# Swapping residues on a nanobody against a PqqD family protein

The target is a PqqD family protein of the HPr-rel-A system from Aquisalimonas.

Target sequence: MNYRVVPESMVTAWAGNRLLVFLRDEESTHLLSPEAGLSLSVLVERAGFPLGAGDVARAWPGGAPPPHQGELLQLLEGLARAGIIEQCPRH

Starting nanobody, numbered sequentially along the chain: QVQLVESGGGLVQAGDSLRLSCAASGRIFGTDLMAWFRQAPGKEREFVAAIDRSSDITYYADSVRGRFTISKDNAKNTVNLRMNSLKSEDTAIYYCAAITSYLGVINLRRPSPAYWGQGTQVTVSS

Here is the predicted structure of the unmutated complex.
Amino acid sequence: MNYRVVPESMVTAWAGNRLLVFLRDEESTHLLSPEAGLSLSVLVERAGFPLGAGDVARAWPGGAPPPHQGELLQLLEGLARAGIIEQCPRH
Amino acid sequence: QVQLVESGGGLVQAGDSLRLSCAASGRIFGTDLMAWFRQAPGKEREFVAAIDRSSDITYYADSVRGRFTISKDNAKNTVNLRMNSLKSEDTAIYYCAAITSYLGVINLRRPSPAYWGQGTQVTVSS
């Protein structure tokens, strides 16, 4: 399973170690856990190109290790459930 | 279970200050944020301020930034909202909330799961 941001669907801003996400169409604001925020930041930098959990882990920002892949999958599913990212089938 | 009780509301004049308190009883395991929301007559409940339970990082709605300060007192198990430079548009019922993220996400419009107090009325007259 791959995941992507829909281009121009959101505005994001860091507040401390949590990412605030405003979804334009829903006019809703979400506050992310630190790890969910870092996951989304990887996808945002890809400008809508789909990534799997392994790709997100390899691109993990900062000096800390990424979450284990199972935990990372749960974070990506949480972002998708909230409508922040969309799920894409793998090729 | 968890109970949240707000206090400190009242009738004040524009430009005045008030301090709201939220007393939490019980242990709030798994809770990520303590927050204040408000609901004015005829409007949806809206986010006001939050404090991260572990990091003490604070978050504010744009409408209150610079005027309101959220803080916590771990010894008293309370969360406080100091409201300065009050305006008539701040008139609302103010609710304390204890919010848990679901899979790393908190929806600030409709947080769930969350515990809510019964609210305290703040009225700002001109």

Every structure here is a prediction, and every verdict on binding is computed from the modelled interface rather than measured.

## 1. L33→S/G104→N

We begin with L33→S/G104→N, and predicted affinity falls sharply. In the parent, our best design so far, CDR1's L33 rests against target L31, and CDR3's G104 makes a backbone hydrogen bond with target S33. The new design has no reliable placement on the target, and we cannot say which swap is responsible.

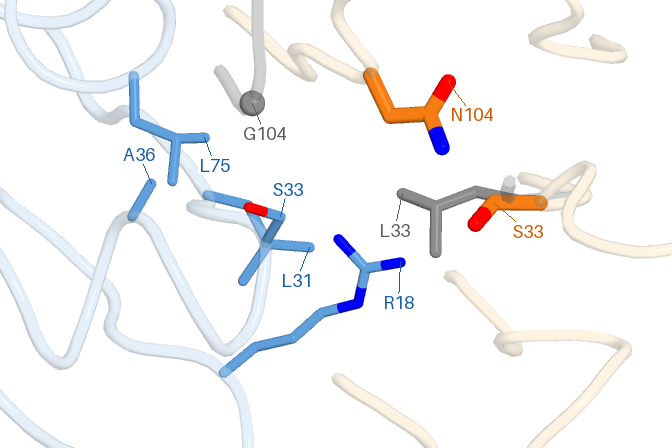
G104→N and L33→S, overlaid on the parent's pose near target L31 and S33, with old side chains gray, new ones orange and target residues blue. Here and below, any dashes link polar atoms that lie close in one sampled model; the text follows the consensus of the predictions, so the two can differ.

## 2. L103→G

With L103→G in CDR3, the design ranks worse. The leucine lies against target G78, where the lack of a side chain exposes the helix surface. Glycine only grazes target Q74, L75 and G78, so this parent may miss the nonpolar cover.

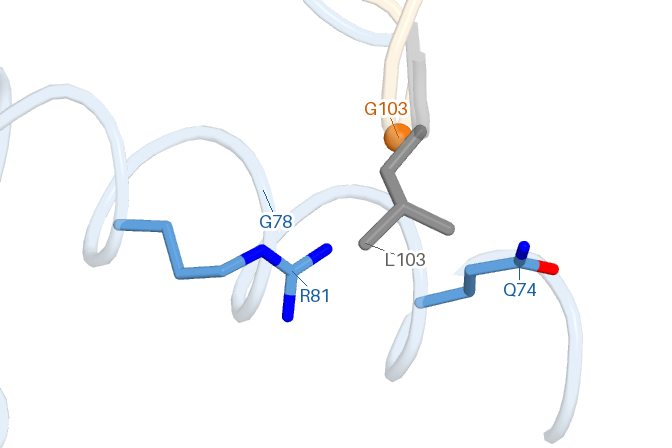
L103→G beside target Q74, G78 and R81.

## 3. Y59→F/L103→I

The pair Y59→F/L103→I is computed to be strongly unfavorable. CDR2's Y59 sits against target A15, R18 and L31, while L103 covers target G78. Dropping a hydroxyl and moving a branch sound conservative, yet the binding mode becomes uncertain. We keep the parent.

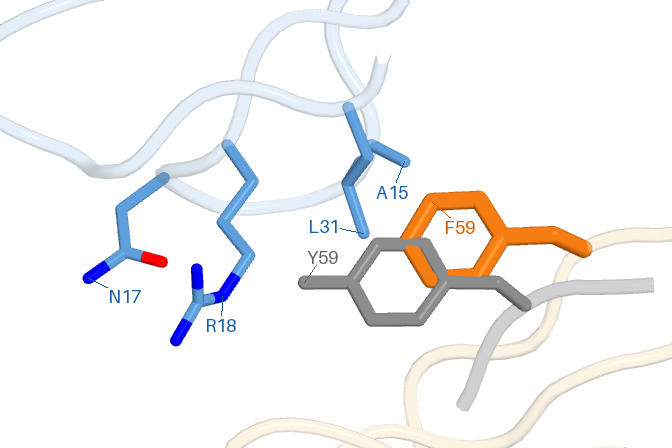
Y59→F with target A15, N17, R18 and L31.

## 4. G30→S/Y102→D

Predicted affinity rises with G30→S/Y102→D. Binder position 30, in CDR1, has no lasting target contact either way. In CDR3, Y102 leans on target R81, and aspartate replaces that packing with a salt bridge. Charge pairing is the likely explanation, although the swaps are not tested apart. Both go into the new parent.

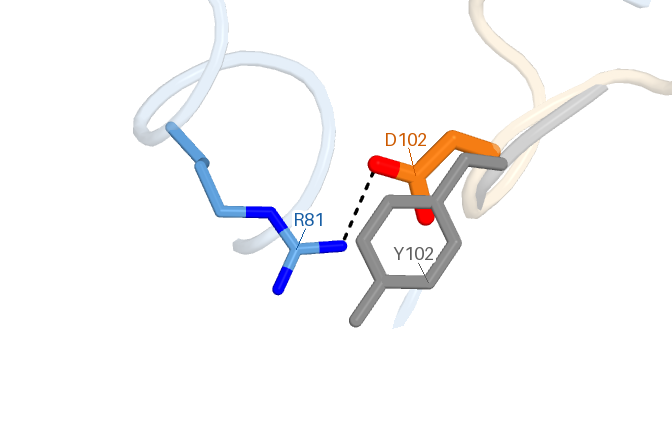
Y102→D next to target R81.

## 5. G104→E

G104→E ranks far worse. The glutamate keeps the backbone bond to target S33, adds a hydrogen bond to that serine and touches target L75. Binder Y59 and S101 also pick up target R18. But D102 loses its salt bridge to target R81, and L103 leaves target G78. A side chain here seems to lever CDR3 away from the helix.

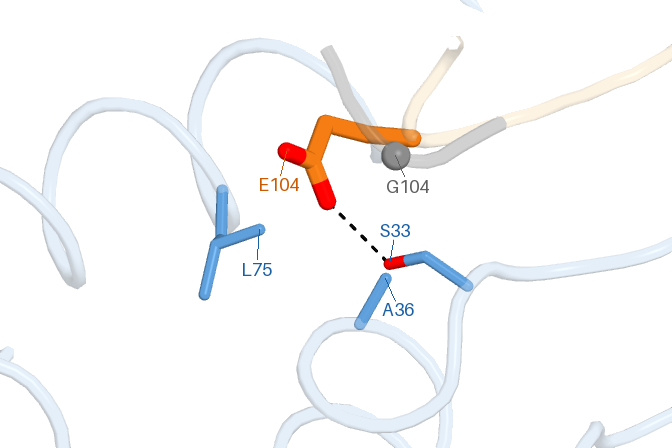
G104→E among target S33, A36 and L75.

## 6. V105→P

For V105→P, predicted affinity is much lower. The CDR3 valine nestles among target H30, L32 and L79, between strand and helix. With proline, no dependable complex emerges. Its ring may distort the backbone just where the neighboring residues hydrogen-bond to the target.

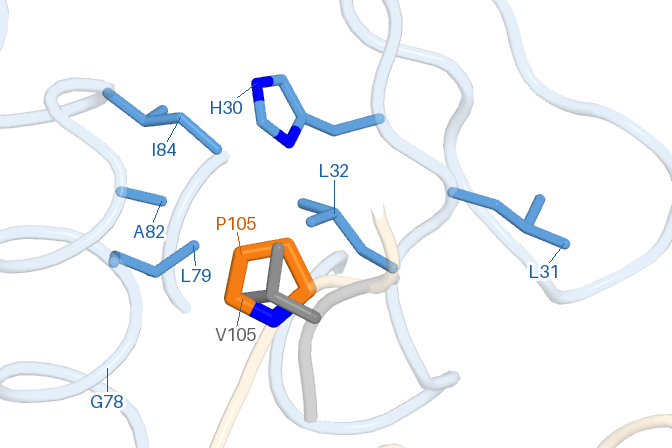
V105→P with target H30, L32 and L79 and their neighbors.

## 7. Y59→F/N107→L

Predicted affinity drops steeply with Y59→F/N107→L. In this parent, Y59 contacts target A15, L20 and L31, and CDR3's N107 both touches and hydrogen-bonds to target H30. Leucine's side chain cannot make that bond, which may matter, but the pose is too uncertain to tell.

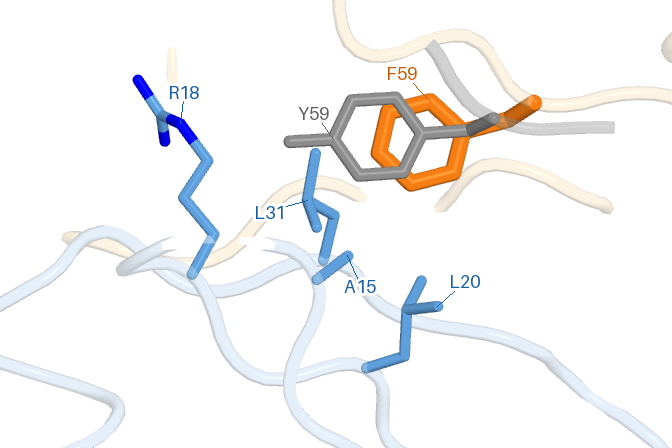
Y59→F near target A15, R18, L20 and L31.

## 8. V105→L/N107→Q

V105→L/N107→Q also ranks far worse. Each swap adds a carbon, one where V105 meets target H30, L32 and L79, the other where N107 meets target H30. The model finds no convincing arrangement, perhaps because this stretch has little spare room.

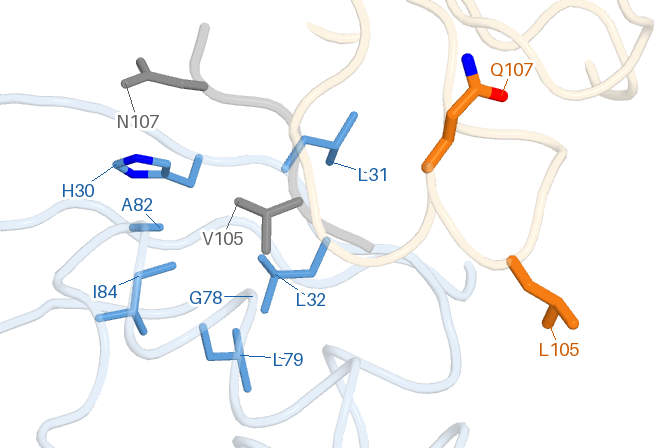
V105→L and N107→Q, overlaid on the parent's pose near target H30, L32 and L79.

## 9. F29→D/P113→N

Now take F29→D/P113→N, which is computed to be favorable. Neither position, in CDR1 and CDR3 respectively, holds a steady target contact before or after. Elsewhere, binder D32 gains a salt bridge to target R18. Meanwhile, N107 loses its hydrogen bond to target H30, L108 its packing against target T29, and R109 its bond to the backbone of target E26.

The benefit looks indirect, possibly from loops settling differently, and neither swap can claim it alone. We carry both forward.

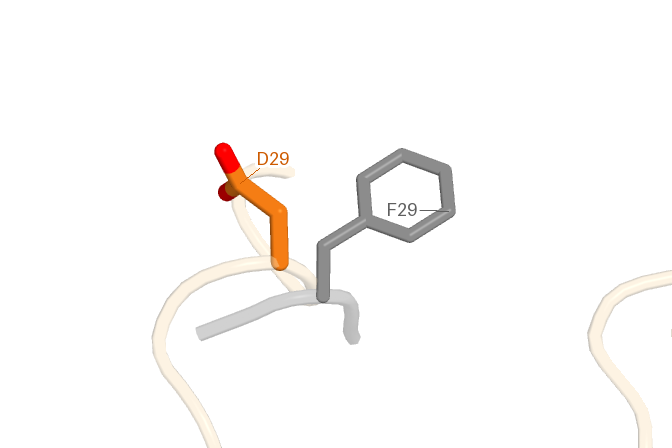
F29→D, with no target residue close enough to draw.

## 10. L103→G

On the updated parent, L103→G leaves predicted affinity about the same. Again leucine's contact with target G78 gives way to a light brush along the helix, now including target R81. The same swap was costly in design 2, so the leucine's value seems to depend on the rest of the binder. L103 stays.

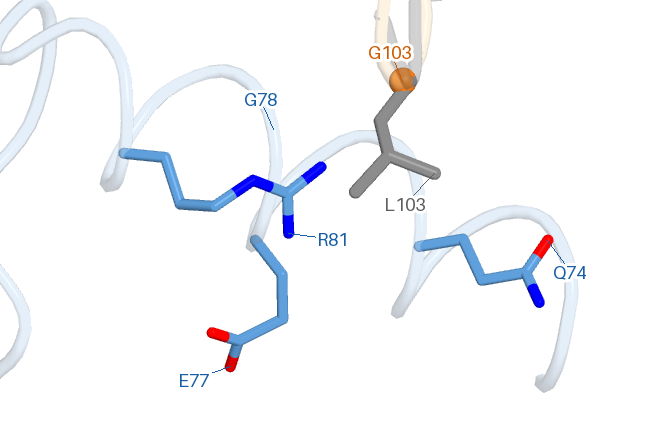
L103→G alongside target Q74, E77, G78 and R81.

## 11. D56→P

D56→P ranks about level with the parent. This CDR2 position makes no persistent target contact with either residue, which may explain the tolerance. Binder Y59 slips off target A15 at no evident cost, and we keep the parent.

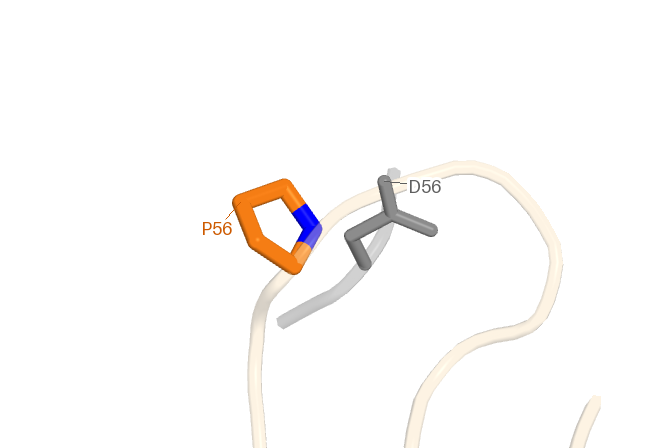
D56→P, with no target residue within drawing range.

## 12. G104→L/R109→F

G104→L/R109→F is computed to be highly unfavorable. In the parent, G104 bonds to the backbone of target S33, and CDR3's R109 to the backbone of target E27. The swaps add bulk at one site and remove a polar side chain at the other. Either could contribute to the unresolved pose.

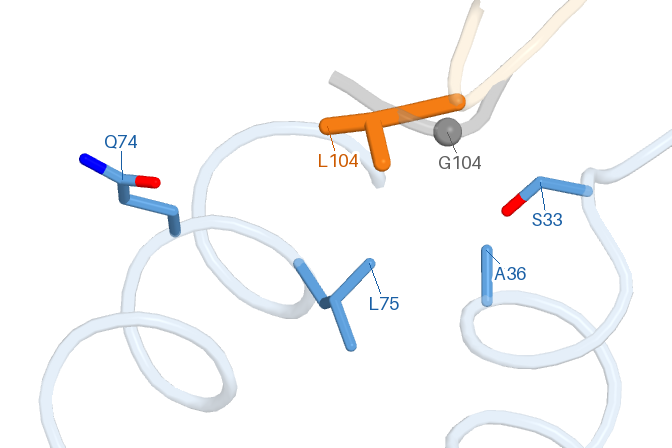
G104→L near target S33, A36, Q74 and L75.

## 13. G104→R/N107→Q

Predicted affinity is far lower with G104→R/N107→Q. Arginine replaces the glycine bonded to target S33, and glutamine lengthens the side chain touching target H30. No trustworthy placement results. Crowding at binder position 104 would fit the earlier designs, though the second swap clouds the issue.

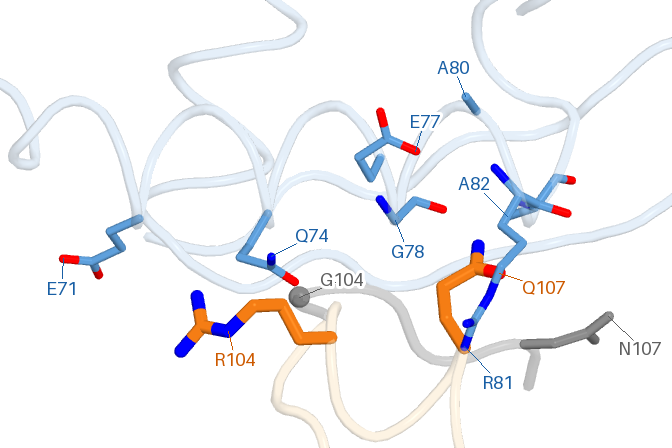
G104→R and N107→Q, overlaid on the parent's pose, with target residues including Q74, E77, G78 and R81.

## 14. Y59→F

Y59→F on its own is computed to be roughly neutral. Phenylalanine keeps tyrosine's contacts with target A15 and L31 and adds target L20. Binder D52, L103 and V105 gain packing against target R18, E77 and G78, respectively, without a clear benefit.

The hydroxyl appears dispensable here. That casts suspicion on the partner swaps in designs 3 and 7, although their parents differ from this one. We retain Y59.

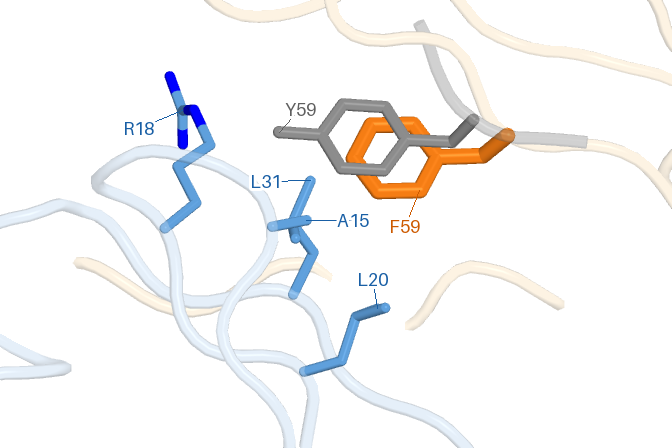
Y59→F with target A15, R18, L20 and L31.

## 15. I57→L/G104→E

With I57→L/G104→E, the design ranks much worse. CDR2's position 57 shifts from target A15 to G16. Glutamate again keeps the backbone bond to target S33 and reaches target L75, while L103 again leaves target G78. Binder D32 and D52 also lose their salt bridges to target R18.

New contacts from Y59, S101 and L108, to target L20, R18 and T29 respectively, evidently do not compensate. The resemblance to design 5 points toward the glutamate.

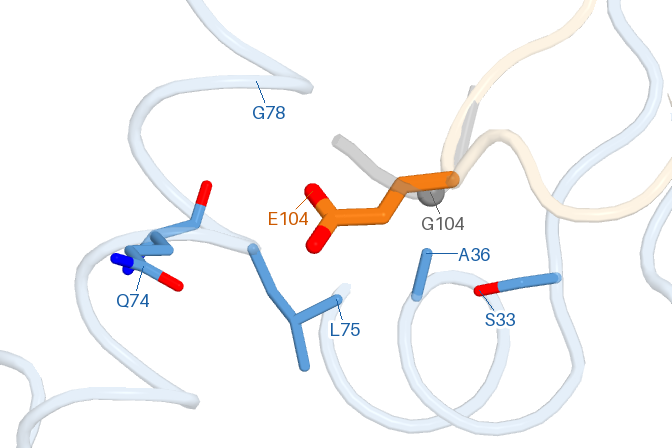
G104→E among target S33, A36, Q74, L75 and G78.

## 16. L33→P

Predicted affinity falls with L33→P. Leucine sits against target L31, which proline scarcely reaches. Next door, binder D32 loses its salt bridge to target R18, and Y59 trades target A15 for L20. The shorter, rigid residue probably gives up hydrophobic contact and reshapes CDR1.

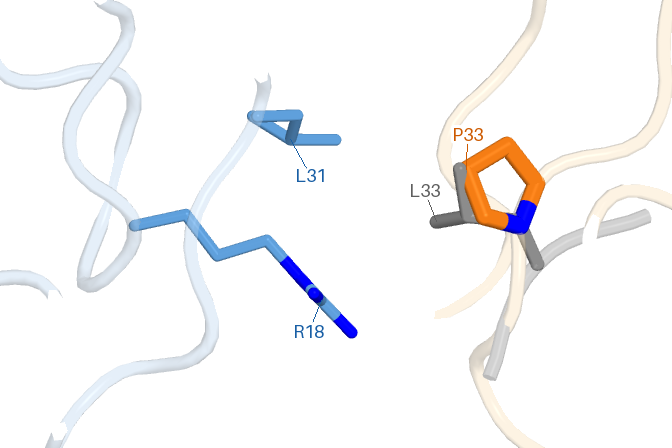
L33→P beside target R18 and L31.

## 17. R109→D

R109→D ranks better and is kept. Arginine hydrogen-bonds to the backbone of target E27, whereas aspartate bonds to the backbone of target T29. Binder L108 regains its packing against target T29, and Y59 picks up target L20. A short hydrogen-bond acceptor may seat this end of CDR3 more snugly along the strand.

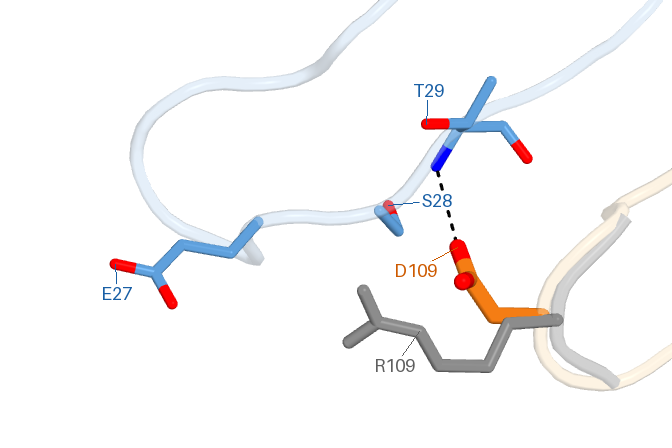
R109→D with target E27, S28 and T29.

## What this target wants

Design 17 is the best overall. It carries F29→D/G30→S/Y102→D/R109→D/P113→N, ranks far better than the start, and has a confidently predicted interface.

Final sequence: QVQLVESGGGLVQAGDSLRLSCAASGRIDSTDLMAWFRQAPGKEREFVAAIDRSSDITYYADSVRGRFTISKDNAKNTVNLRMNSLKSEDTAIYYCAAITSDLGVINLDRPSNAYWGQGTQVTVSS

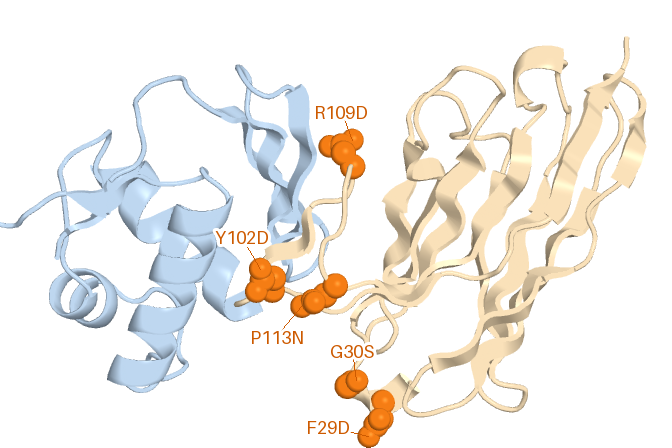
The whole final complex, with the target pale blue, the binder pale orange and side chains that differ from the start as orange spheres.

The predictions favor a CDR3 running along the target's strand, with binder G104, I106 and L108 making backbone hydrogen bonds to target S33, L31 and T29, respectively. They favor glycine at 104, a compact valine at 105 against target H30, L32 and L79, and aspartate at 109. N107 is safest left beside target H30, although it is never swapped alone.

Around that core, they favor nonpolar cover for target L31 from binder L33, L108 and an aromatic ring at 59. Acidic side chains suit the target's arginines, with binder D32 and D52 facing R18 and binder D102 facing R81. Leucine at binder position 103 covers the helix, though its value varies with the parent.

The predictions argue against a side chain at binder position 104, proline at 33 or 105, and new contacts that come at the expense of those salt bridges.